# Reading an Antibody Interface: the Target Cmr5

The target is Cmr5, a bacterial CRISPR type III-B/RAMP module-associated protein.

Target sequence: MPTTSLDQQRAAYAWQCVQGCSGDYTNLAKAAPALIMNNGLMQALAFYQSKSKPHHLALNKHLREWLKTRFPKQFAGGNYAEVMQGLFGCEDPHFYPQATDETLALLRWIRQFAAANS

Starting antibody, heavy and light variable domains: VH: QVQLKQSGPGLVQPGGSLSITCTVSGFSLTDYHVHWVRQSPGKGLEWLGVIYATGSTNYNTPFTSRLSINKDNSKSQVFFKMNSLQSNDTAIYYCARDSPFILIDRQYWGQGTLVTVSA VL: DIQMTQSPVILSVSPGERVSFSCRASQSVMFFVHWYQQRTNGSPRLLIKYASTLESGIPSRFSGSGSGTDFTLSINSVESEDIADYYCQQVLSQPQTFGAGTKLELK

Predicted structure:
């Protein structure tokens, strides 16, 4: 029998992330892909960290923990400093585009599920 | 080491109230959801509700009028309170940590709290 | 609410045999099914999450399969420690719901 696909794993994780989420989180998640595409993944994470409101920190954490789970060798851990250091410190030119694409793929699920629950 | 420890068993008179404290260690309540499930001979395993990492809740419909779940993140405690118990509420009540991180996390359950409702 | 129907009620097998547990949902739950083992006097123990993902620390003789409405838990070579009740749970829709269980016993 087939195992759970990567996209199914994204969906299961996203479903858990959005449980109990606020309308502010939902609105932030809706805007996140554009922020990433226009400003880059690292700038988006830095922005959410700097805002420090609960929904910014929650979305930031949801993205970071997925990245650590997906790319465990690239990050020392899942906290903000560890993920940022992994993103700016990696010399493999394929990694940063992969991390960005992975984040956008996760956000497709987060956006749909957050809208459905709010 | 992740643990969920529940307060001890209860004998409740019909119409009375039930309070269970689930004290957690090894993880933060700001990161994980905590579910409540009971097990009875008549209805088997029954999901009662959840308190999310955010602090919001959702309750199974038959319990919405008499169930309250709250938490104190700084004390690592989840509080389960149910009112108006009747004999068919006799069950073992569990708290459980949900596993939101499919690749790296385990689910953990409390040891259970036996609650007997009798006249 | 989504009903989860388990069959059979009791499975009797000899040690070393392969056994399968069936769980059917009243409507599609995609892959959002968990399987639990419960030994006498014990709490439920998660074996399989999201239909087919083995929980950490669970022996590889356990496996899960299915999607949509039909789900299967399998033990490829039953051991005496596997004597327990087994439950499926759907976790897509709240209220989450459990099957009534299947008892595994040795002949």
């Amino acid at each position: 029998m087939p195992t759970t696909s990567l996209d199914q794993q994204r969906a299961a994780y996203a479903w858990q992330c959005v449980q109990g989420c606020s309308g502010d989180y939902t609105n932030l998640a809706k805007a996140a892909p554009a922020l990433i595409m226009n400003n880059g993944l690292m700038q988006a994470l830095a922005f959410y960290q700097s805002k420090s409101k609960p929904h910014h920190l929650a979305l930031n954490k949801h993205l970071r923990e997925w990245l650590k789970t997906r790319f465990p060798k690239q990050f020392a851990g899942g906290n903000y400093a560890e993920v940022m250091q992994g993103l700016f410190g990696c010399e493999d030119p394929h990694f940063y585009p992969q991390a960005t694409d992975e984040t956008l793929a996760l956000l497709r699920w987060i956006r749909q599920f957050a809208a459905a629950n709010s | 080491q992740v643990q969920l420890k529940q307060s001890g068993p209860g004998l409740v008179q019909p119409g009375g109230s039930l309070s269970i404290t689930c004290t957690v260690s090894g993880f933060s309540l700001t990161d994980y959801h905590v579910h409540w499930v009971r097990q009875s001979p008549g209805k088997g395993l029954e999901w009662l509700g959840v308190i999310y990492a955010t602090g919001s809740t959702n309750y199974n419909t038959p319990f919405t009028s008499r169930l309250s779940i709250n938490k104190d993140n700084s004390k690592s405690q989840v509080f389960f309170k149910m009112n108006s118990l009747q004999s068919n509420d006799t069950a073992i009540y569990y708290c459980a940590r949900d596993s939101p991180f499919i690749l790296i996390d385990r689910q953990y359950w409390g040891q259970g709290t036996l609650v007997t409702v009798s006249a | 609410d989504i009903q989860m129907t388990q069959s059979p009620v009791i499975l009797s097998v000899s040690p070393g045999e392969r056994v399968s547990f069936s769980c059917r949902a009243s409507q599609s739950v995609m892959f959002f099914v968990h399987w639990y083992q419960q030994r006498t006097n014990g709490s439920p123990r998660l074996l399989i999450k999201y239909a087919s993902t083995l929980e950490s620390g669970i022996p590889s003789r356990f496996s899960g399969s299915g999607s949509g409405t039909d789900f299967t838990l399998s033990i490829n070579s039953v051991e005496s420690e596997d004597i327990a009740d087994y439950y499926c749970q759907q976790v897509l829709s709240q209220p989450q719901t459990f099957g009534a269980g299947t008892k595994l016993e040795l002949k």

Every structure here is modelled, and every effect on binding is a computed score rather than a laboratory measurement. Residues marked H: or L: belong to the antibody's heavy or light chain, numbered sequentially along each; unmarked residues belong to the target.

## CDR-H3 above Gln16

The first round makes one mutation, H:P100Y. H:Pro100 sits in CDR-H3 and rests against Gln16, on a target helix. For the H:P100Y variant, we'd expect binding to be much stronger than the starting design's, and it becomes the template. H:Tyr100 still lies against Gln16, and L:Met30 now reaches Trp109, while H:Asp98 loses its hydrogen bond to Gln16. The larger aromatic side chain probably covers more of the target, though the listed contacts only partly explain so large a gain.

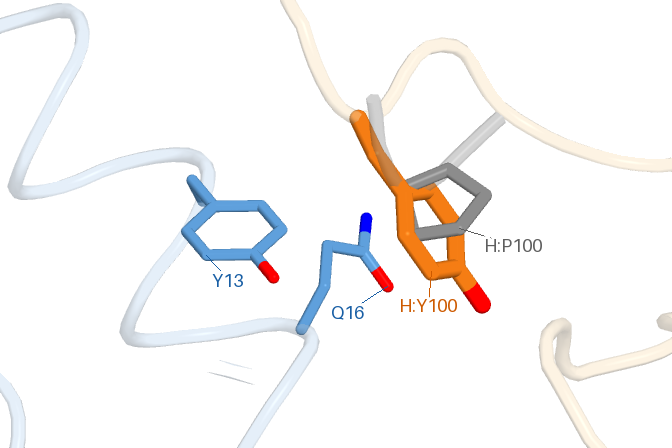
H:P100Y in close-up, with the old side chain in gray, the new one in orange and target residues Tyr13 and Gln16 in blue. Here and below, any dashes link polar atoms that lie close in one sampled model; the description keeps to bonds found in a majority of the models.

The next round combines H:H33F, H:T54S, H:F101L and L:V91I. In the template, the side chain of H:His33 hydrogen-bonds to the backbone of Gln16 and touches Gln19. H:Thr54 bonds to the backbone of Gly20, H:Phe101 covers Tyr13, Glu65, Trp66 and Thr69, and L:Val91 only grazes Trp15. Together, the four mutations appear to impair predicted binding severely, so the template stays. The model cannot place this variant reliably, which leaves no new contacts to read and no way to say which mutation does the harm.

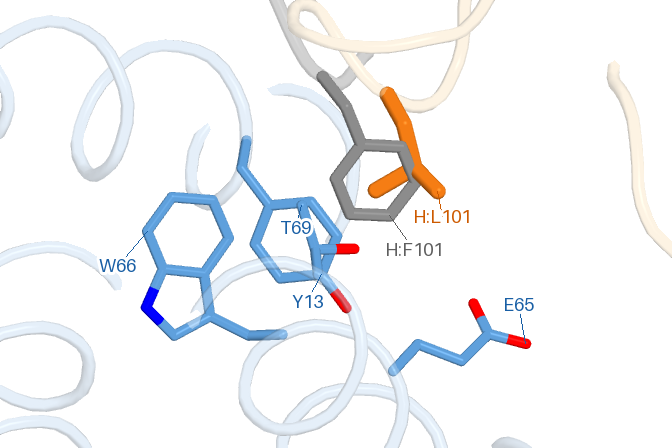
H:F101L in close-up, with target residues Tyr13, Glu65, Trp66 and Thr69.

## CDR-L2 and CDR-H2

L:Y50G changes a CDR-L2 residue whose ring lies against Ala12. Provided L:Y50G is present, the binder's hold on the target is predicted to loosen greatly; the template is kept. L:Gly50 has no steady contact with the target. H:Ile102 also leaves Gln9, although H:Asp98 regains its hydrogen bond to Gln16. The likely reason is simple: glycine has no side chain with which to cover Ala12.

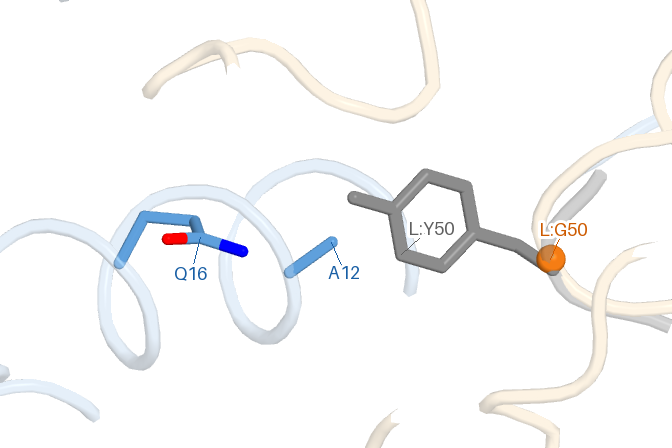
L:Y50G in close-up, with target residues Ala12 and Gln16.

In the following round, H:Y52D alters CDR-H2, where the tyrosine covers Gln19 and Gly20 in a target loop. For H:Y52D, predicted binding to the target is far lower, and the template does not change. No trustworthy pose comes out of the modelling, so the new contacts are unknown. A short, charged aspartate probably cannot replace the broad aromatic surface of tyrosine.

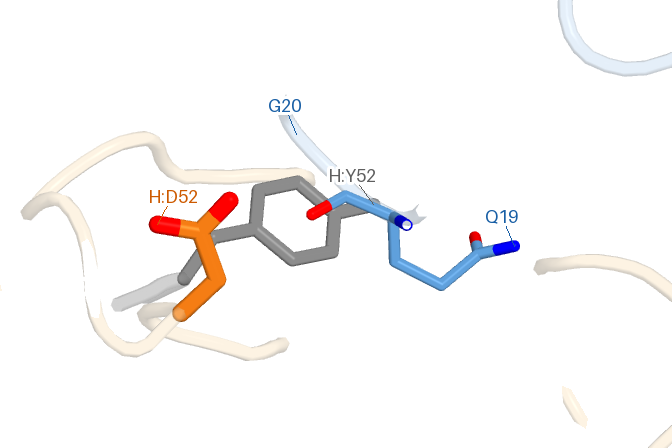
H:Y52D in close-up, the variant laid onto the template's pose, with target residues Gln19 and Gly20.

H:T54S is now tested alone. The side chain of H:Thr54 hydrogen-bonds to the backbone of Gly20 and lies against Gly20 and Cys21. For the H:T54S variant, we'd expect binding to be on par with the template's, and the template stays. H:Ser54 keeps the bond to Gly20 but gives up the packing. Both residues carry a hydroxyl group, which is probably the part that matters here.

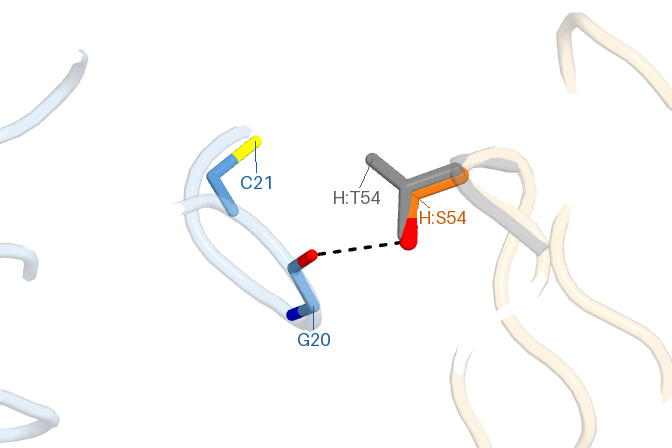
H:T54S in close-up, with target residues Gly20 and Cys21.

## The light-chain aromatics

Four mutations come together next: H:H33Y, H:L103I, L:F32G and L:L92V. H:His33 holds the backbone of Gln16, and H:Leu103 lies on Gln9. L:Phe32, in CDR-L1, covers Ala12 and Trp15; L:Leu92, in CDR-L3, packs against Trp15 and bonds to it through its own backbone. The set appears to impair predicted binding severely, and the template remains. Again there is no dependable pose. Losing the phenylalanine ring is a plausible cause, but the round cannot separate it from the other three changes.

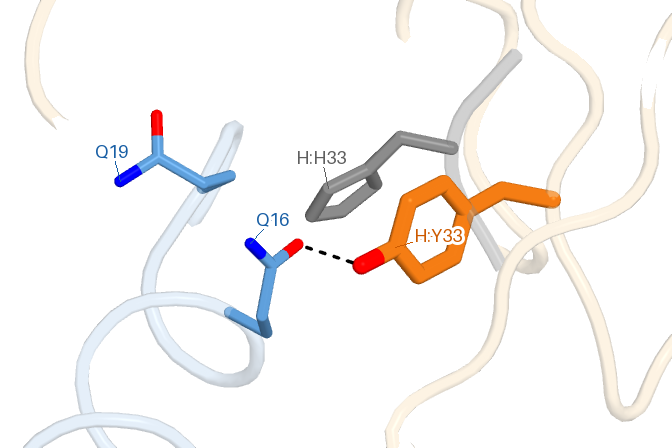
H:H33Y in close-up, with target residues Gln16 and Gln19.

L:F31N then changes the neighboring CDR-L1 residue, a phenylalanine in contact with Gln8, Ala11 and Ala12. Provided L:F31N is present, the binder's hold on the target is predicted to loosen greatly, so the template is retained. The variant's pose is too uncertain to interpret. Asparagine is smaller and polar, probably a poor substitute for an aromatic ring beside two alanines.

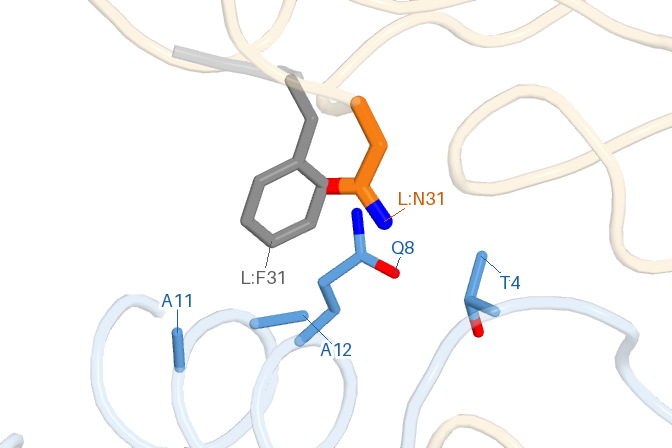
L:F31N in close-up, with target residues Thr4, Gln8, Ala11 and Ala12.

## CDR-H3 and the surrounding loops

H:S99I returns to CDR-H3, where H:Ser99 makes only marginal contact with Gln16. For H:S99I, predicted binding to the target is higher, and this variant becomes the template. The backbone of H:Ile99 now hydrogen-bonds to Gln16, H:Asp98 bonds to Gln16 as well, and H:Tyr100 extends onto Tyr13 and Cys17. Since the isoleucine side chain shows no target contact of its own, the benefit may come from a better placement of the loop.

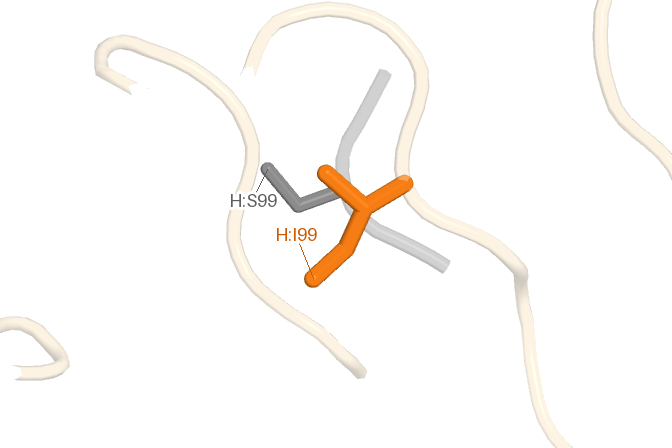
H:S99I in close-up, with no target residue near enough to be drawn.

The next round joins H:T54H, H:L103W, L:Y50Q and L:T53A. H:Thr54 holds the backbone of Gly20, H:Leu103 touches Pro2 and Gln9, L:Tyr50 covers Ala12, and L:Thr53 hydrogen-bonds to Thr4. For this variant, we'd expect binding to be much weaker than the template's, and the template stands. Many contacts nevertheless persist: H:His54 bonds to the backbone of Gln19 and Gly20, H:Trp103 reaches Gln9, Trp66 and Thr69, and L:Gln50 still lies on Ala12. L:Ala53 cannot make the side-chain bond to Thr4, but that loss alone hardly explains the size of the drop.

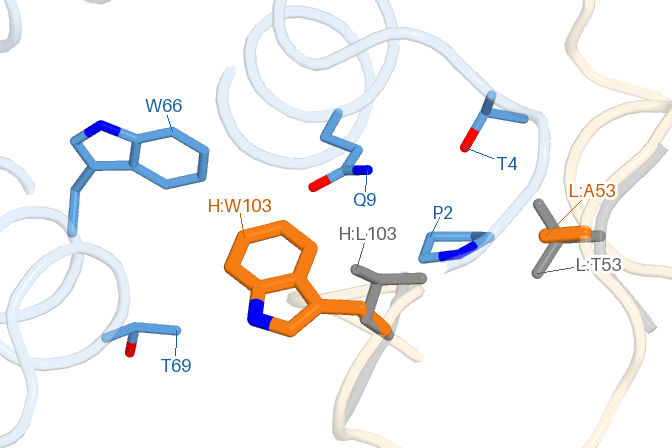
H:L103W and L:T53A in close-up, with target residues Pro2, Thr4, Gln9, Trp66 and Thr69.

Another four follow: H:H33F, H:A53D, H:F101I and H:I102P. H:His33 contacts Gln16 and Gln19, H:Ala53 has no steady contact, H:Phe101 covers Tyr13, Glu65, Trp66 and Thr69, and H:Ile102 sits on Gln9 and Ala12. Together they appear to have no real effect on predicted binding, and the template is unchanged. H:Phe33 keeps its packing without the hydrogen bond, H:Ile101 retains Tyr13 and Thr69, and H:Pro102 touches Ala12 and Tyr13. H:Tyr100 gains hydrogen bonds to Tyr13 and Glu65, while H:Thr54 lets go of Gly20. Gains and losses may simply balance.

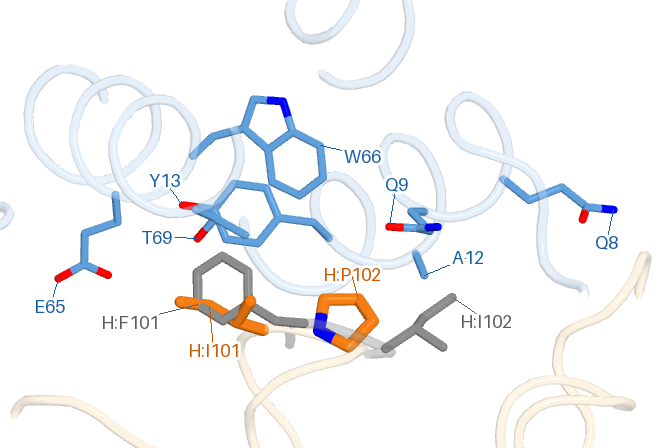
H:F101I and H:I102P in close-up, with target residues Gln8, Gln9, Ala12, Tyr13, Glu65, Trp66 and Thr69.

H:Y100N tests the tyrosine that lies against Tyr13, Gln16 and Cys17. Provided H:Y100N is present, the binder's hold on the target is predicted to loosen greatly; the template stays. H:Asn100 has only slight contact with Tyr13 and Gln16, and the backbone bond from H:Ile99 to Gln16 disappears. Asparagine is polar but small and lacks a ring, so it probably leaves much of this surface uncovered.

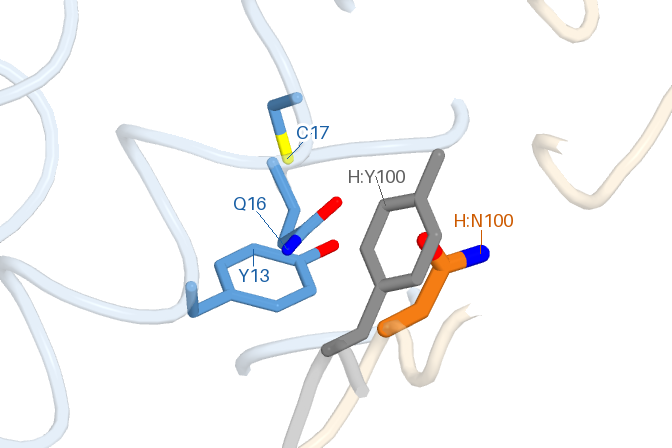
H:Y100N in close-up, with target residues Tyr13, Gln16 and Cys17.

## CDR-H3 over Tyr13 and Trp66

H:F101L is now made alone, at the phenylalanine covering Tyr13, Glu65, Trp66 and Thr69. For H:F101L, predicted binding to the target is steady, and the template is kept. H:Leu101 still touches Tyr13, Trp66 and Thr69, losing only Glu65. A hydrophobic side chain of either shape seems to suit this spot.

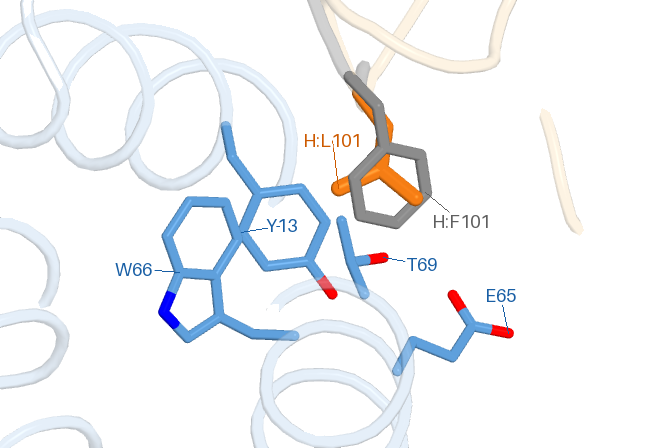
H:F101L in close-up, with target residues Tyr13, Glu65, Trp66 and Thr69.

The same leucine then appears with three other mutations, as H:A53D, H:F101L, H:I102P and L:Q94N. H:Ala53 has no steady contact, H:Ile102 lies on Gln9 and Ala12, and L:Gln94 skims Gln19. For the combined variant, we'd expect binding to be stronger than the template's, and it becomes the new template. H:Pro102 adds Tyr13 to its contacts, and H:Tyr100 gains hydrogen bonds to the backbone of Gln16 and to His62. Those bonds may account for the improvement. H:F101L was neutral by itself, and the round does not show which partner, or which pairing, matters.

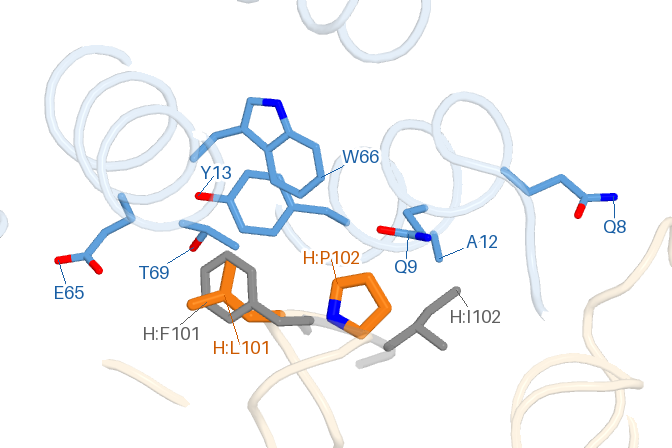
H:F101L and H:I102P in close-up, with target residues Gln8, Gln9, Ala12, Tyr13, Glu65, Trp66 and Thr69.

## The rim of the interface

L:L54M changes a CDR-L2 residue with no steady target contact. It appears to have no real effect on predicted binding, and the template stays. L:Met54 just brushes Met1, probably too little to matter.

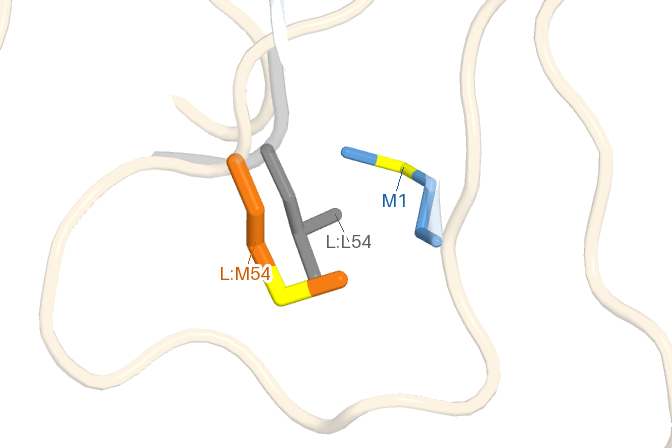
L:L54M in close-up, with target residue Met1.

H:I104T alters a CDR-H3 residue that lies against Thr69. Provided H:I104T is present, the binder's hold on the target is predicted to stay about the same, so the template is unchanged. H:Thr104 makes no steady contact, which suggests that the touch on Thr69 contributes little.

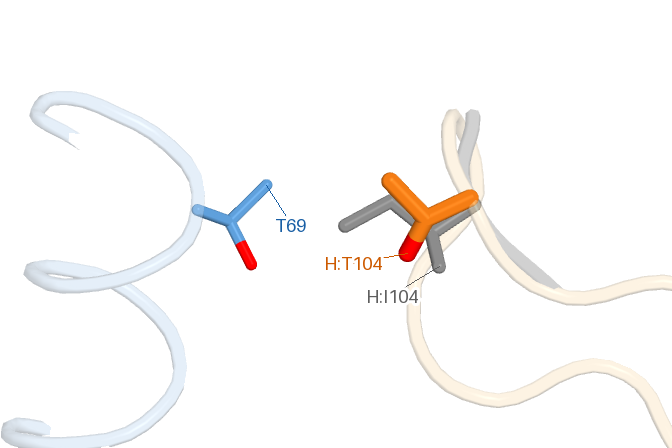
H:I104T in close-up, with target residue Thr69.

The overall best is therefore the design carrying H:P100Y, H:S99I, H:A53D, H:F101L, H:I102P and L:Q94N, with predicted binding much stronger than the starting antibody's.

Final design: VH: QVQLKQSGPGLVQPGGSLSITCTVSGFSLTDYHVHWVRQSPGKGLEWLGVIYDTGSTNYNTPFTSRLSINKDNSKSQVFFKMNSLQSNDTAIYYCARDIYLPLIDRQYWGQGTLVTVSA VL: DIQMTQSPVILSVSPGERVSFSCRASQSVMFFVHWYQQRTNGSPRLLIKYASTLESGIPSRFSGSGSGTDFTLSINSVESEDIADYYCQQVLSNPQTFGAGTKLELK

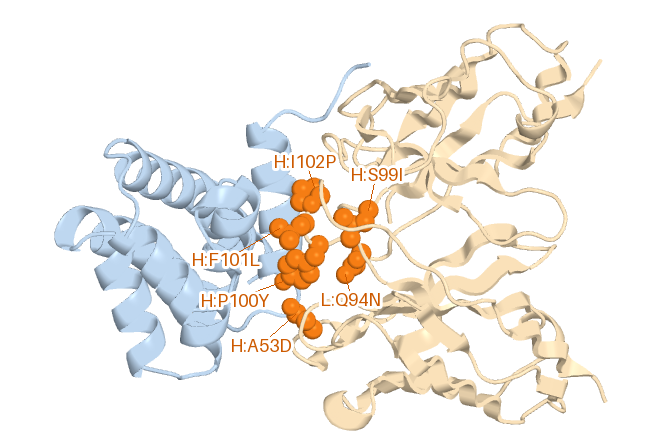
The whole final complex, with the target in pale blue, the binder in pale orange and the side chains that differ from the start as orange spheres.

## What this target wants from a binder

The predictions favor aromatic side chains at a few central positions. H:100 does best as tyrosine, which can cover Tyr13, Gln16 and Cys17 and also form hydrogen bonds; proline and asparagine both score much worse there. Tyrosine is likewise favored at H:52, over Gln19 and Gly20, and at L:50, over Ala12. Phenylalanine is favored at L:31, beside Gln8 and Ala11. At these last three positions, the single changes to avoid are aspartate, glycine and asparagine, respectively.

H:54 needs a small hydroxyl side chain for the Gly20 backbone, and threonine and serine serve about equally. H:101 accepts phenylalanine or leucine over Tyr13 and Trp66. Isoleucine is favored over serine at H:99, seemingly for its effect on the loop. H:104 and L:54 tolerate change.

Other positions remain less certain. Proline at H:102 appears in one neutral set and one improved set, so it is acceptable but not proven helpful. Replacements at H:33, H:103, L:32, L:53 and L:92 were tried only in combinations, most of them much weaker. Keeping histidine, leucine, phenylalanine, threonine and leucine there is the cautious choice. H:Asp31, never varied, forms a salt bridge with Lys61 in the final model, and its negative charge is worth preserving.